Designing a nanobody against the small subunit of phosphomevalonate dehydratase

The site on the small subunit of phosphomevalonate dehydratase from Methanococcoides burtonii poses a problem of mixed chemistry. Its helices present aliphatic side chains, a proline and two tyrosines, alongside small polar residues and charges of both signs. A binder has to cover the nonpolar surface without leaving the polar groups stripped of water and unpaired.

The target sequence is: MVTIKIECRTIARGVAEGEVLLSEDALSFLGNVDPKTGVVVDPGHAIYGECIRDKILVFPHGKGSTVGSYVIYQLKKNNVSPAAMINIDSEPIVAVGAIISDIPLVDRLDKDPFTIFKNGDRVKVDSTSGFVELMDR

The starting nanobody is: QWQLVESGGGLVQAGGSLRLSCTASGFLSNILFTGWYRQTAGNEREWVAFILGGVITDYADSVKGRFTISRDNAKNTVYLQMNSLKPEDTAVYYCAAMSKSHALASWGQGTPVTVSS

Folding the sequences together gives this model.
């Protein structure tokens, strides 16, 4: 089977593979996500009720409090963090969280991830090499 | 554009102490994150400690209780106080920082630390 590789910018190095969870809404890690469970607990959020644990989490960017970087760190320590994150264009809060938590993070993909990915797609994020690979669907 | 300069490395006997400094060219109050990393030849950089928002700190297990990270805004400097040093702490120590304005970290050039037995 032919895989599709998309070039991207490296924000936090690493390699991970998992199932895609798409969020068209930006995420405020302080407020939207429960750090103990990895569940999105804000009823108004597009992915309310979903668990981000071990997902390739795709969202446009982070928002909200700078404490959100530490919330991402808590998610990692509780073993409920994403396996990797993909942004349209990363902002400092999520970038710091990813770096301190050793969670691969990429942005500025050469193709729009909201167009090319569907929920449940299996994706490899090779942030160290600067590409994302859509595996067989 | 700010630059990071590490200093304070050197040769020290096991059980001794060193204080490393990471000085930024700009004001540290705009910095969200500062981290210390270390690297031995042929290995990847290893995280040592971070300070987030000037208040929240954490440490790698291998250095907990021996190393302390702190920030002095008046001197534009983040410190790593290293006590009870072991030969295993021998490495080049790097600081990295990220401002509230940019998603990319800035790195210093490193300061060598050698701990002899």
């Amino acid at each position: 089977m032919v895989t599709i590789k998309i070039e991207c910018r490296t924000i936090a190095r690493g390699v991970a593979e998992g199932e895609v969870l798409l969020s068209e809404d930006a995420l405020s890690f302080l407020g939207n996500v429960d750090p103990k469970t990895g569940v999105v607990v804000d009823p108004g959020h597009a992915i309310y009720g979903e668990c981000i644990r071990d997902k390739i989490l795709v969202f446009p960017h982070g928002k909200g409090s700078t404490v959100g970087s530490y919330v991402i760190y808590q998610l990692k320590k509780n073993n409920v963090s994403p396996a990797a994150m993909i942004n349209i264009d990363s902002e400092p809060i999520v970038a710091v969280g990813a770096i301190i938590s050793d969670i691969p993070l990429v942005d500025r993909l050469d193709k729009d991830p909201f167009t090319i990915f569907k929920n449940g797609d299996r994706v490899k994020v090779d942030s160290t090499s600067g590409f994302v690979e859509l595996m067989d669907r | 554009q700010w630059q990071l300069v590490e200093s304070g490395g050197g040769l020290v006997q096991a059980g001794g102490s060193l204080r490393l400094s990471c000085t930024a060219s700009g004001f540290l109050s705009n910095i969200l994150f500062t981290g210390w990393y270390r690297q031995t030849a042929g290995n990847e950089r290893e995280w040592v400690a971070f300070i987030l928002g000037g208040v929240i700190t954490d440490y790698a297990d291998s250095v907990k209780g021996r190393f302390t990270i702190s920030r002095d805004n008046a001197k534009n400097t983040v410190y790593l106080q290293m006590n009870s040093l072991k030969p295993e702490d021998t490495a080049v120590y790097y600081c990295a920082a990220m401002s509230k304005s940019h998603a990319l970290a800035s790195w210093g050039q490193g300061t060598p630390v050698t701990v002899s037995s």

All structures and outcomes here are computed rather than measured, with each mutation's effect inferred from how a model rates the predicted interface. Numbering runs sequentially along each chain and follows no antibody scheme.

The first design makes L104R in CDR3, which is predicted to improve binding. The starting nanobody cannot be placed reliably on the target, so there are no leucine contacts to compare. The new arginine lies near target R9, where like charges would ordinarily repel, so the contact does not explain the gain. L104R is carried forward.

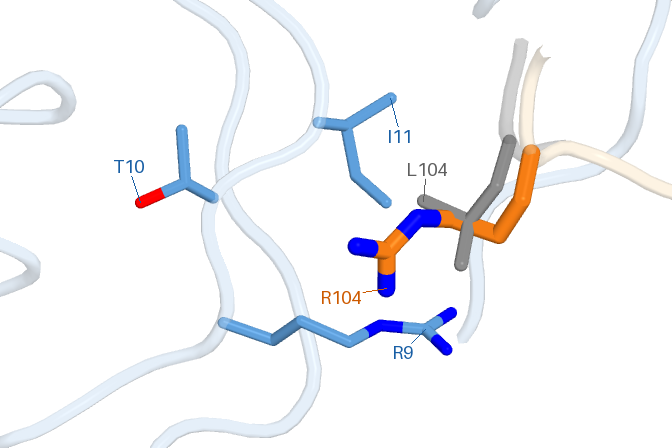
L104R is shown with target R9, T10 and I11, with the old side chain in gray, the new one in orange and the target's residues in blue. Here and below, any dashes link polar atoms that lie close in one sampled model; some don't hold up in repeat predictions, and the text doesn't count them.

Combining L32M in CDR1 with F50T in CDR2 is predicted to impair binding severely. In the best design so far, L32 rests against target T66, P92 and V96, and F50 against target Y73 and I100. After the change, the nanobody has no dependable placement. Threonine probably cannot fill the space of an aromatic ring, and methionine may fit less snugly than branched leucine, but their effects cannot be separated. Neither is kept.

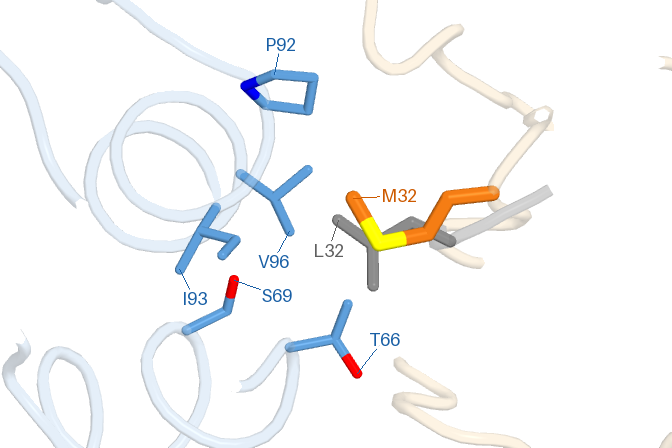
L32M is shown with target T66, S69, P92, I93 and V96.

The next design carries F33M in CDR1 with K100L and R104M in CDR3, and it is predicted to impair binding greatly. Beforehand, F33 covers target V96 and I100, K100 grazes target P92, and R104 sits near target R9. The mutant complex is too uncertain to show what replaces these contacts. Losing the recently gained arginine could contribute, as could either of the other changes, and all three are dropped.

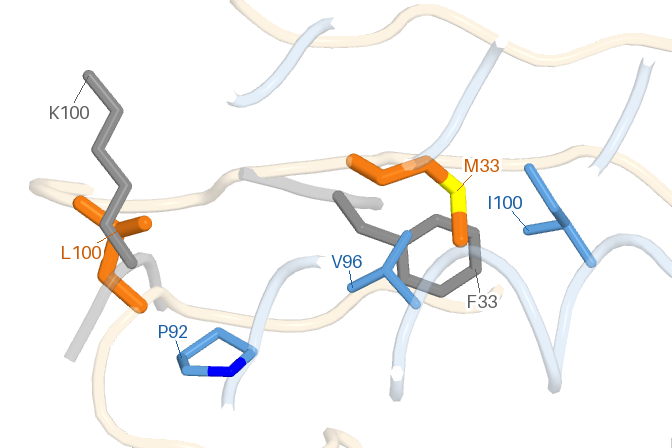
F33M and K100L are shown with target P92, V96 and I100.

I31L, in CDR1, leaves predicted binding about the same. Neither isomer makes a lasting contact with the target, which is probably why moving a methyl branch matters so little. Elsewhere, binder L32 picks up target I93 and binder R104 packs against target R9, without any clear benefit. I31 stays.

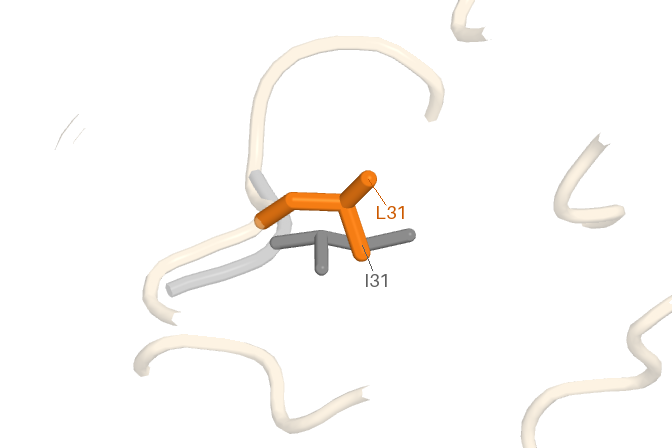
I31L is shown with no target residue close enough to be drawn.

Together, the CDR1 mutations N30G and L32A are predicted to impair binding. N30 has no stable partner on the target, whereas L32 lies against target T66, P92 and V96, and the double mutant has no trustworthy binding orientation. Alanine would give up much of leucine's packing, although glycine could also do harm by loosening the loop. The best design so far still carries only L104R.

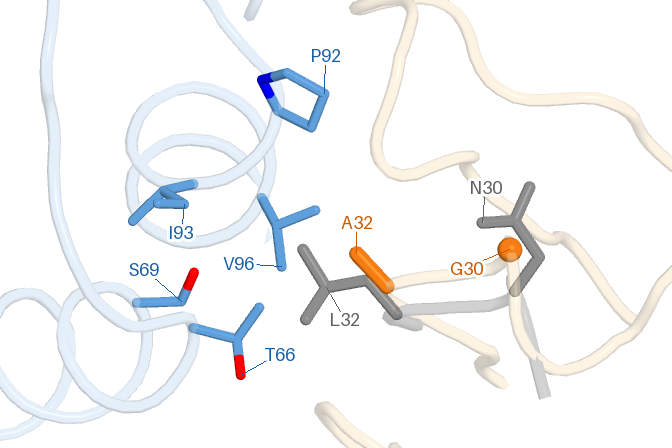
L32A and N30G are shown with target T66, S69, P92, I93 and V96.

K100Y, in CDR3, is predicted to improve binding. Where the lysine only brushes target P92, the tyrosine settles against target T66, and binder L32 gains contact with target I93. A broad, rigid ring plausibly offers a better packing surface here than a flexible, charged chain. K100Y joins L104R in the best design so far.

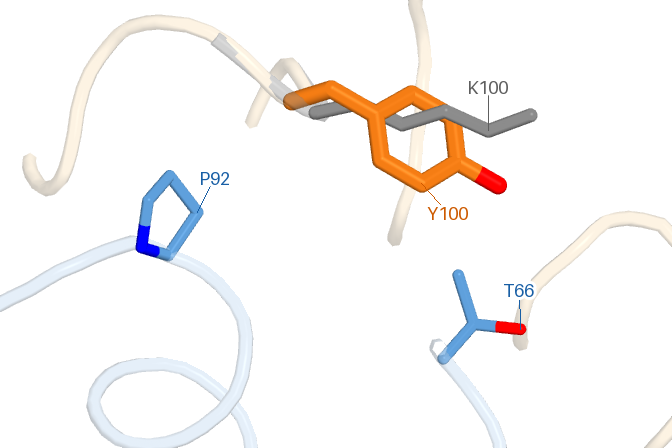
K100Y is shown with target T66 and P92.

A design pairing L32M in CDR1 with D58Y in CDR2 is predicted to impair binding sharply. L32 by now touches target T66, P92, I93 and V96, while D58 both packs against target Y73 and forms a hydrogen bond to it. With the two replaced, no reliable complex emerges. A bulky tyrosine may be unable to reproduce the carboxylate's hydrogen bond, but L32M again comes with another mutation, so the cause remains open. Both are discarded.

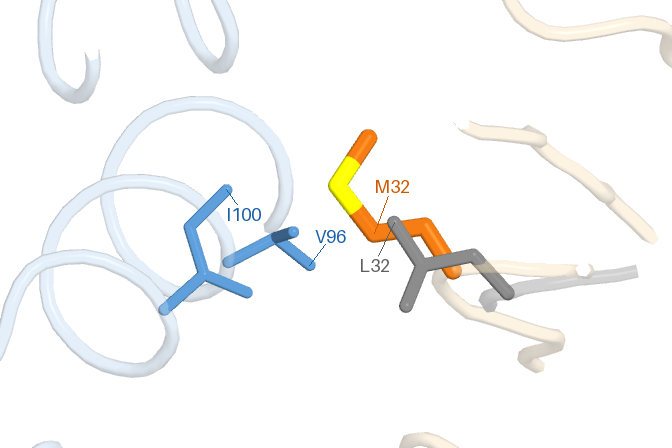
L32M is shown with target V96 and I100, with the old binder laid onto the new pose.

With F33L in CDR1 and M98V in CDR3, predicted binding is essentially unchanged. Leucine keeps the phenylalanine's contacts with target V96 and I100. M98 reaches target P92, A95 and V96, of which the shorter valine retains only V96. Meanwhile, binder A103 gains target I11, binder R104 trades its close approach of charges for packing against target R9, and binder L32 loses target I93. These shifts may roughly cancel, and the pair is not adopted.

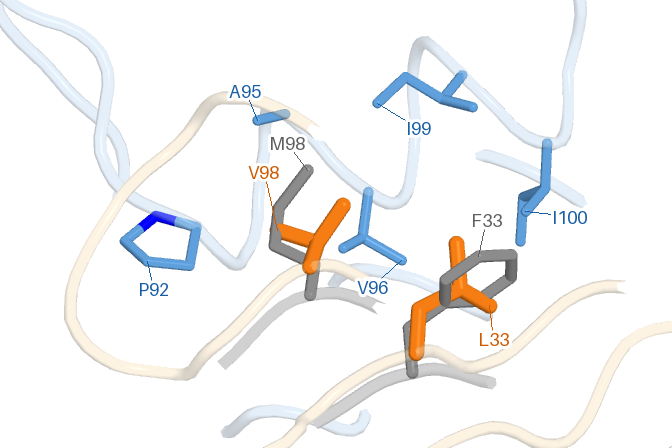
M98V and F33L are shown with target P92, A95, V96, I99 and I100.

M98V returns alongside A103P, also in CDR3, and this combination is predicted to improve binding greatly. Valine again keeps only target V96. At binder position 103, alanine's contact with target P92 gives way to proline lying against target I11, S90 and E91, and neighboring R104 packs against target R9. Proline restricts the backbone and offers a compact nonpolar ring, so it may hold the loop in a shape that suits this patch, though valine could share the credit. Both mutations enter the best design so far.

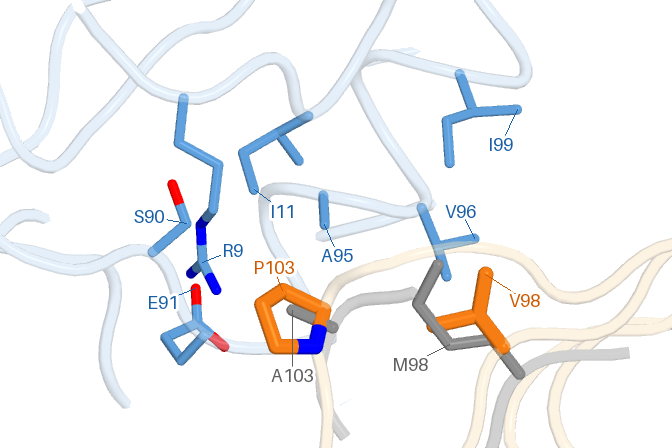
A103P and M98V are shown with target R9, I11, S90, E91, A95, V96 and I99.

Changing three consecutive CDR3 residues, through P103V, R104G and A105L, is predicted to impair binding by a wide margin. V103 keeps target E91 but exchanges I11 and S90 for P92 and A95, and G104 loses the arginine's contact with target R9. L105 does pack against target I99, which alanine only skims. Binder K64 also comes near target K77, a potentially repulsive pairing. The added packing apparently cannot offset the other changes, and none is retained.

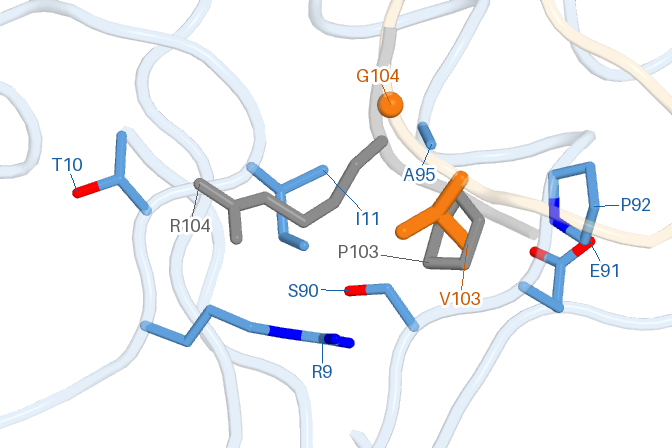
P103V and R104G are shown with target R9, T10, I11, S90, E91, P92 and A95.

On its own, F33M in CDR1 makes little difference to predicted binding. Methionine covers target V96 and I100 as phenylalanine does, although binder L32 loses target T66. Taken with the earlier leucine variant, this suggests that position 33 can use a sizable nonpolar side chain whether or not it is aromatic. F33 remains in place.

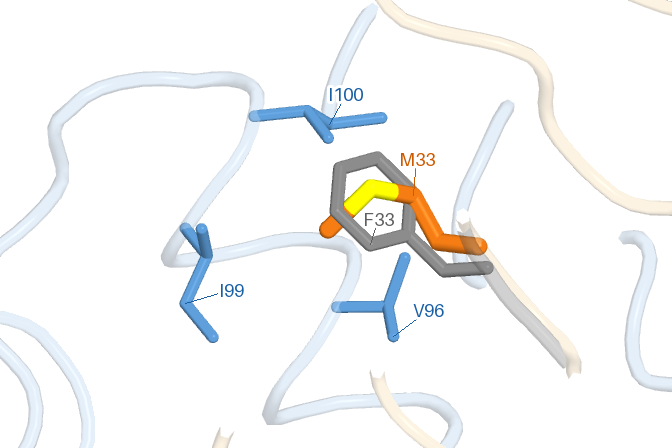
F33M is shown with target V96, I99 and I100.

L32P in CDR1, made with H102S in CDR3, is predicted to impair binding. Proline holds on to target T66 but gives up P92, I93 and V96, while serine, like histidine, scarcely reaches target P92. Binder Y100 also loses target T66, though binder F50 gains target Y70 and binder V98 gains target P92. Lost nonpolar packing at position 32 is a plausible cause, but the serine is not ruled out. The best design so far is unchanged.

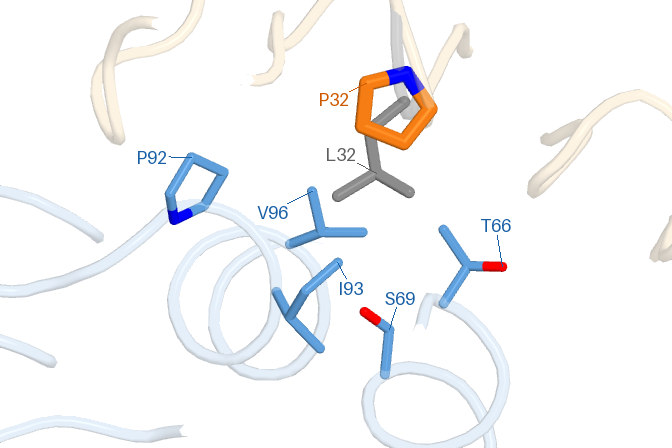
L32P is shown with target T66, S69, P92, I93 and V96.

The single CDR3 mutation P103T is predicted to impair binding severely. Threonine preserves proline's packing against target I11 and S90 and even adds a hydrogen bond to the S90 backbone, while losing E91. So modest a change in contacts hardly accounts for the size of the drop, which suggests that proline's restraint of the backbone matters. P103 is kept.

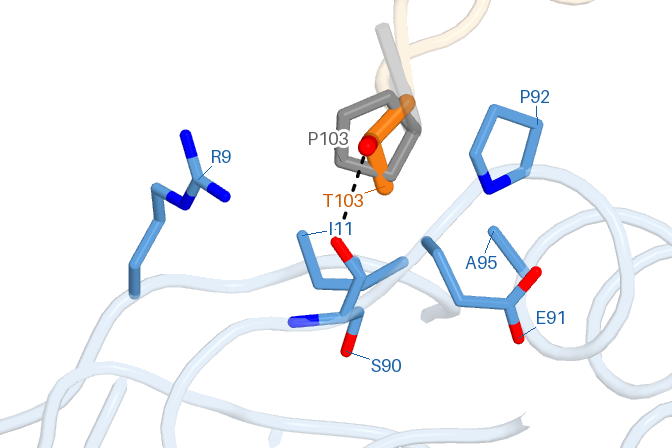
P103T is shown with target R9, I11, S90, E91, P92 and A95.

At the same position, P103L brings a large predicted loss of binding. Proline's fit against target I11, S90 and E91 gives way to a complex too uncertain to interpret. Since neither polar threonine nor nonpolar leucine can stand in, the requirement is probably proline's shape and rigidity more than hydrophobicity. The proline stays.

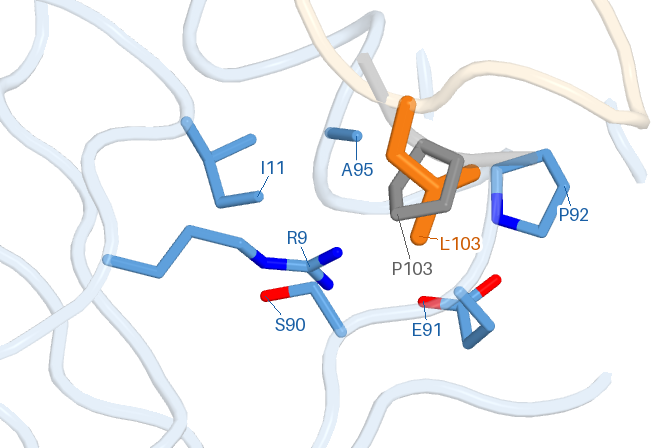
P103L is shown with target R9, I11, S90, E91, P92 and A95.

A design with T34V in CDR1, V55G in CDR2 and H102D in CDR3 is predicted to improve binding. Positions 34 and 55 make no persistent target contact before or after, and aspartate, like histidine, only grazes target P92. Binder L52 loses its contact with target S69. These contacts do not explain the gain. Loop conformation or the added negative charge could be involved, but no single mutation can be credited. All three are carried forward.

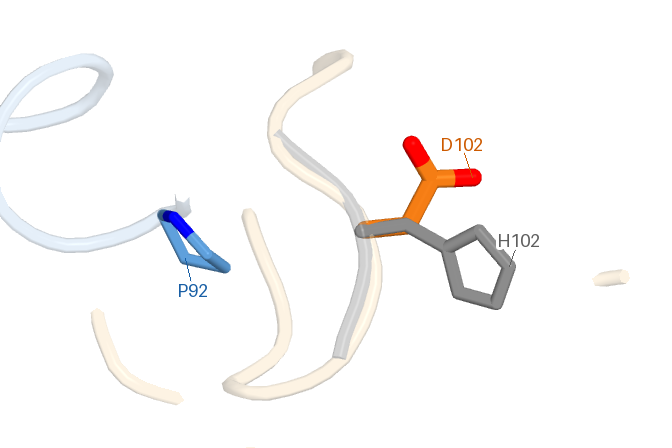
H102D is shown with target P92.

This is the best design overall, carrying T34V, V55G, M98V, K100Y, H102D, A103P and L104R. It is predicted to bind far better than the starting nanobody, and its interface is modelled with confidence.

Its sequence is: QWQLVESGGGLVQAGGSLRLSCTASGFLSNILFVGWYRQTAGNEREWVAFILGGGITDYADSVKGRFTISRDNAKNTVYLQMNSLKPEDTAVYYCAAVSYSDPRASWGQGTPVTVSS

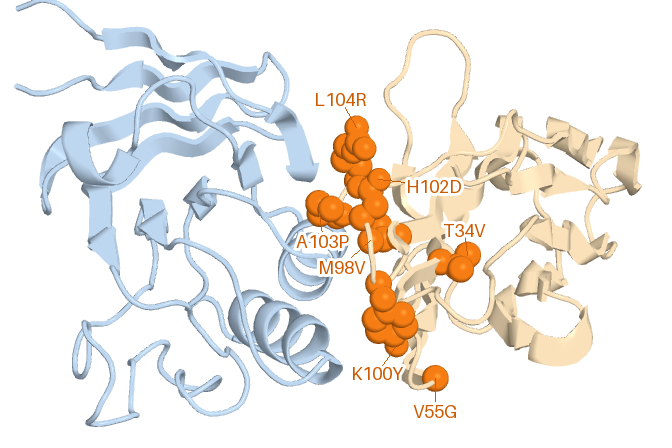
The whole final complex is shown with the target in pale blue, the binder in pale orange and the side chains that differ from the start as orange spheres.

For this target, the predictions favor broad nonpolar coverage of the helices. Binder L32 lies against target T66, P92, I93 and V96, binder F33 against target V96, I99 and I100, and binder V98 against target P92 and V96. Position 33 tolerates methionine and apparently leucine, whereas every design that replaces L32 fares worse, although always in company with another mutation. CDR2 attends to the tyrosines, with binder L52 and I56 on target Y70, and the F50 ring and hydrogen-bonding D58 on target Y73.

In CDR3, the predictions favor tyrosine at 100 against target T66, proline at 103 against target I11, S90 and E91, and arginine at 104 beside target R9, despite their like charges. They also favor V34, G55 and D102 as a set, for reasons the contacts leave unclear. They argue most clearly against replacing P103, even for an extra hydrogen bond or a larger hydrophobic side chain, and more tentatively against disturbing L32, F50 or D58.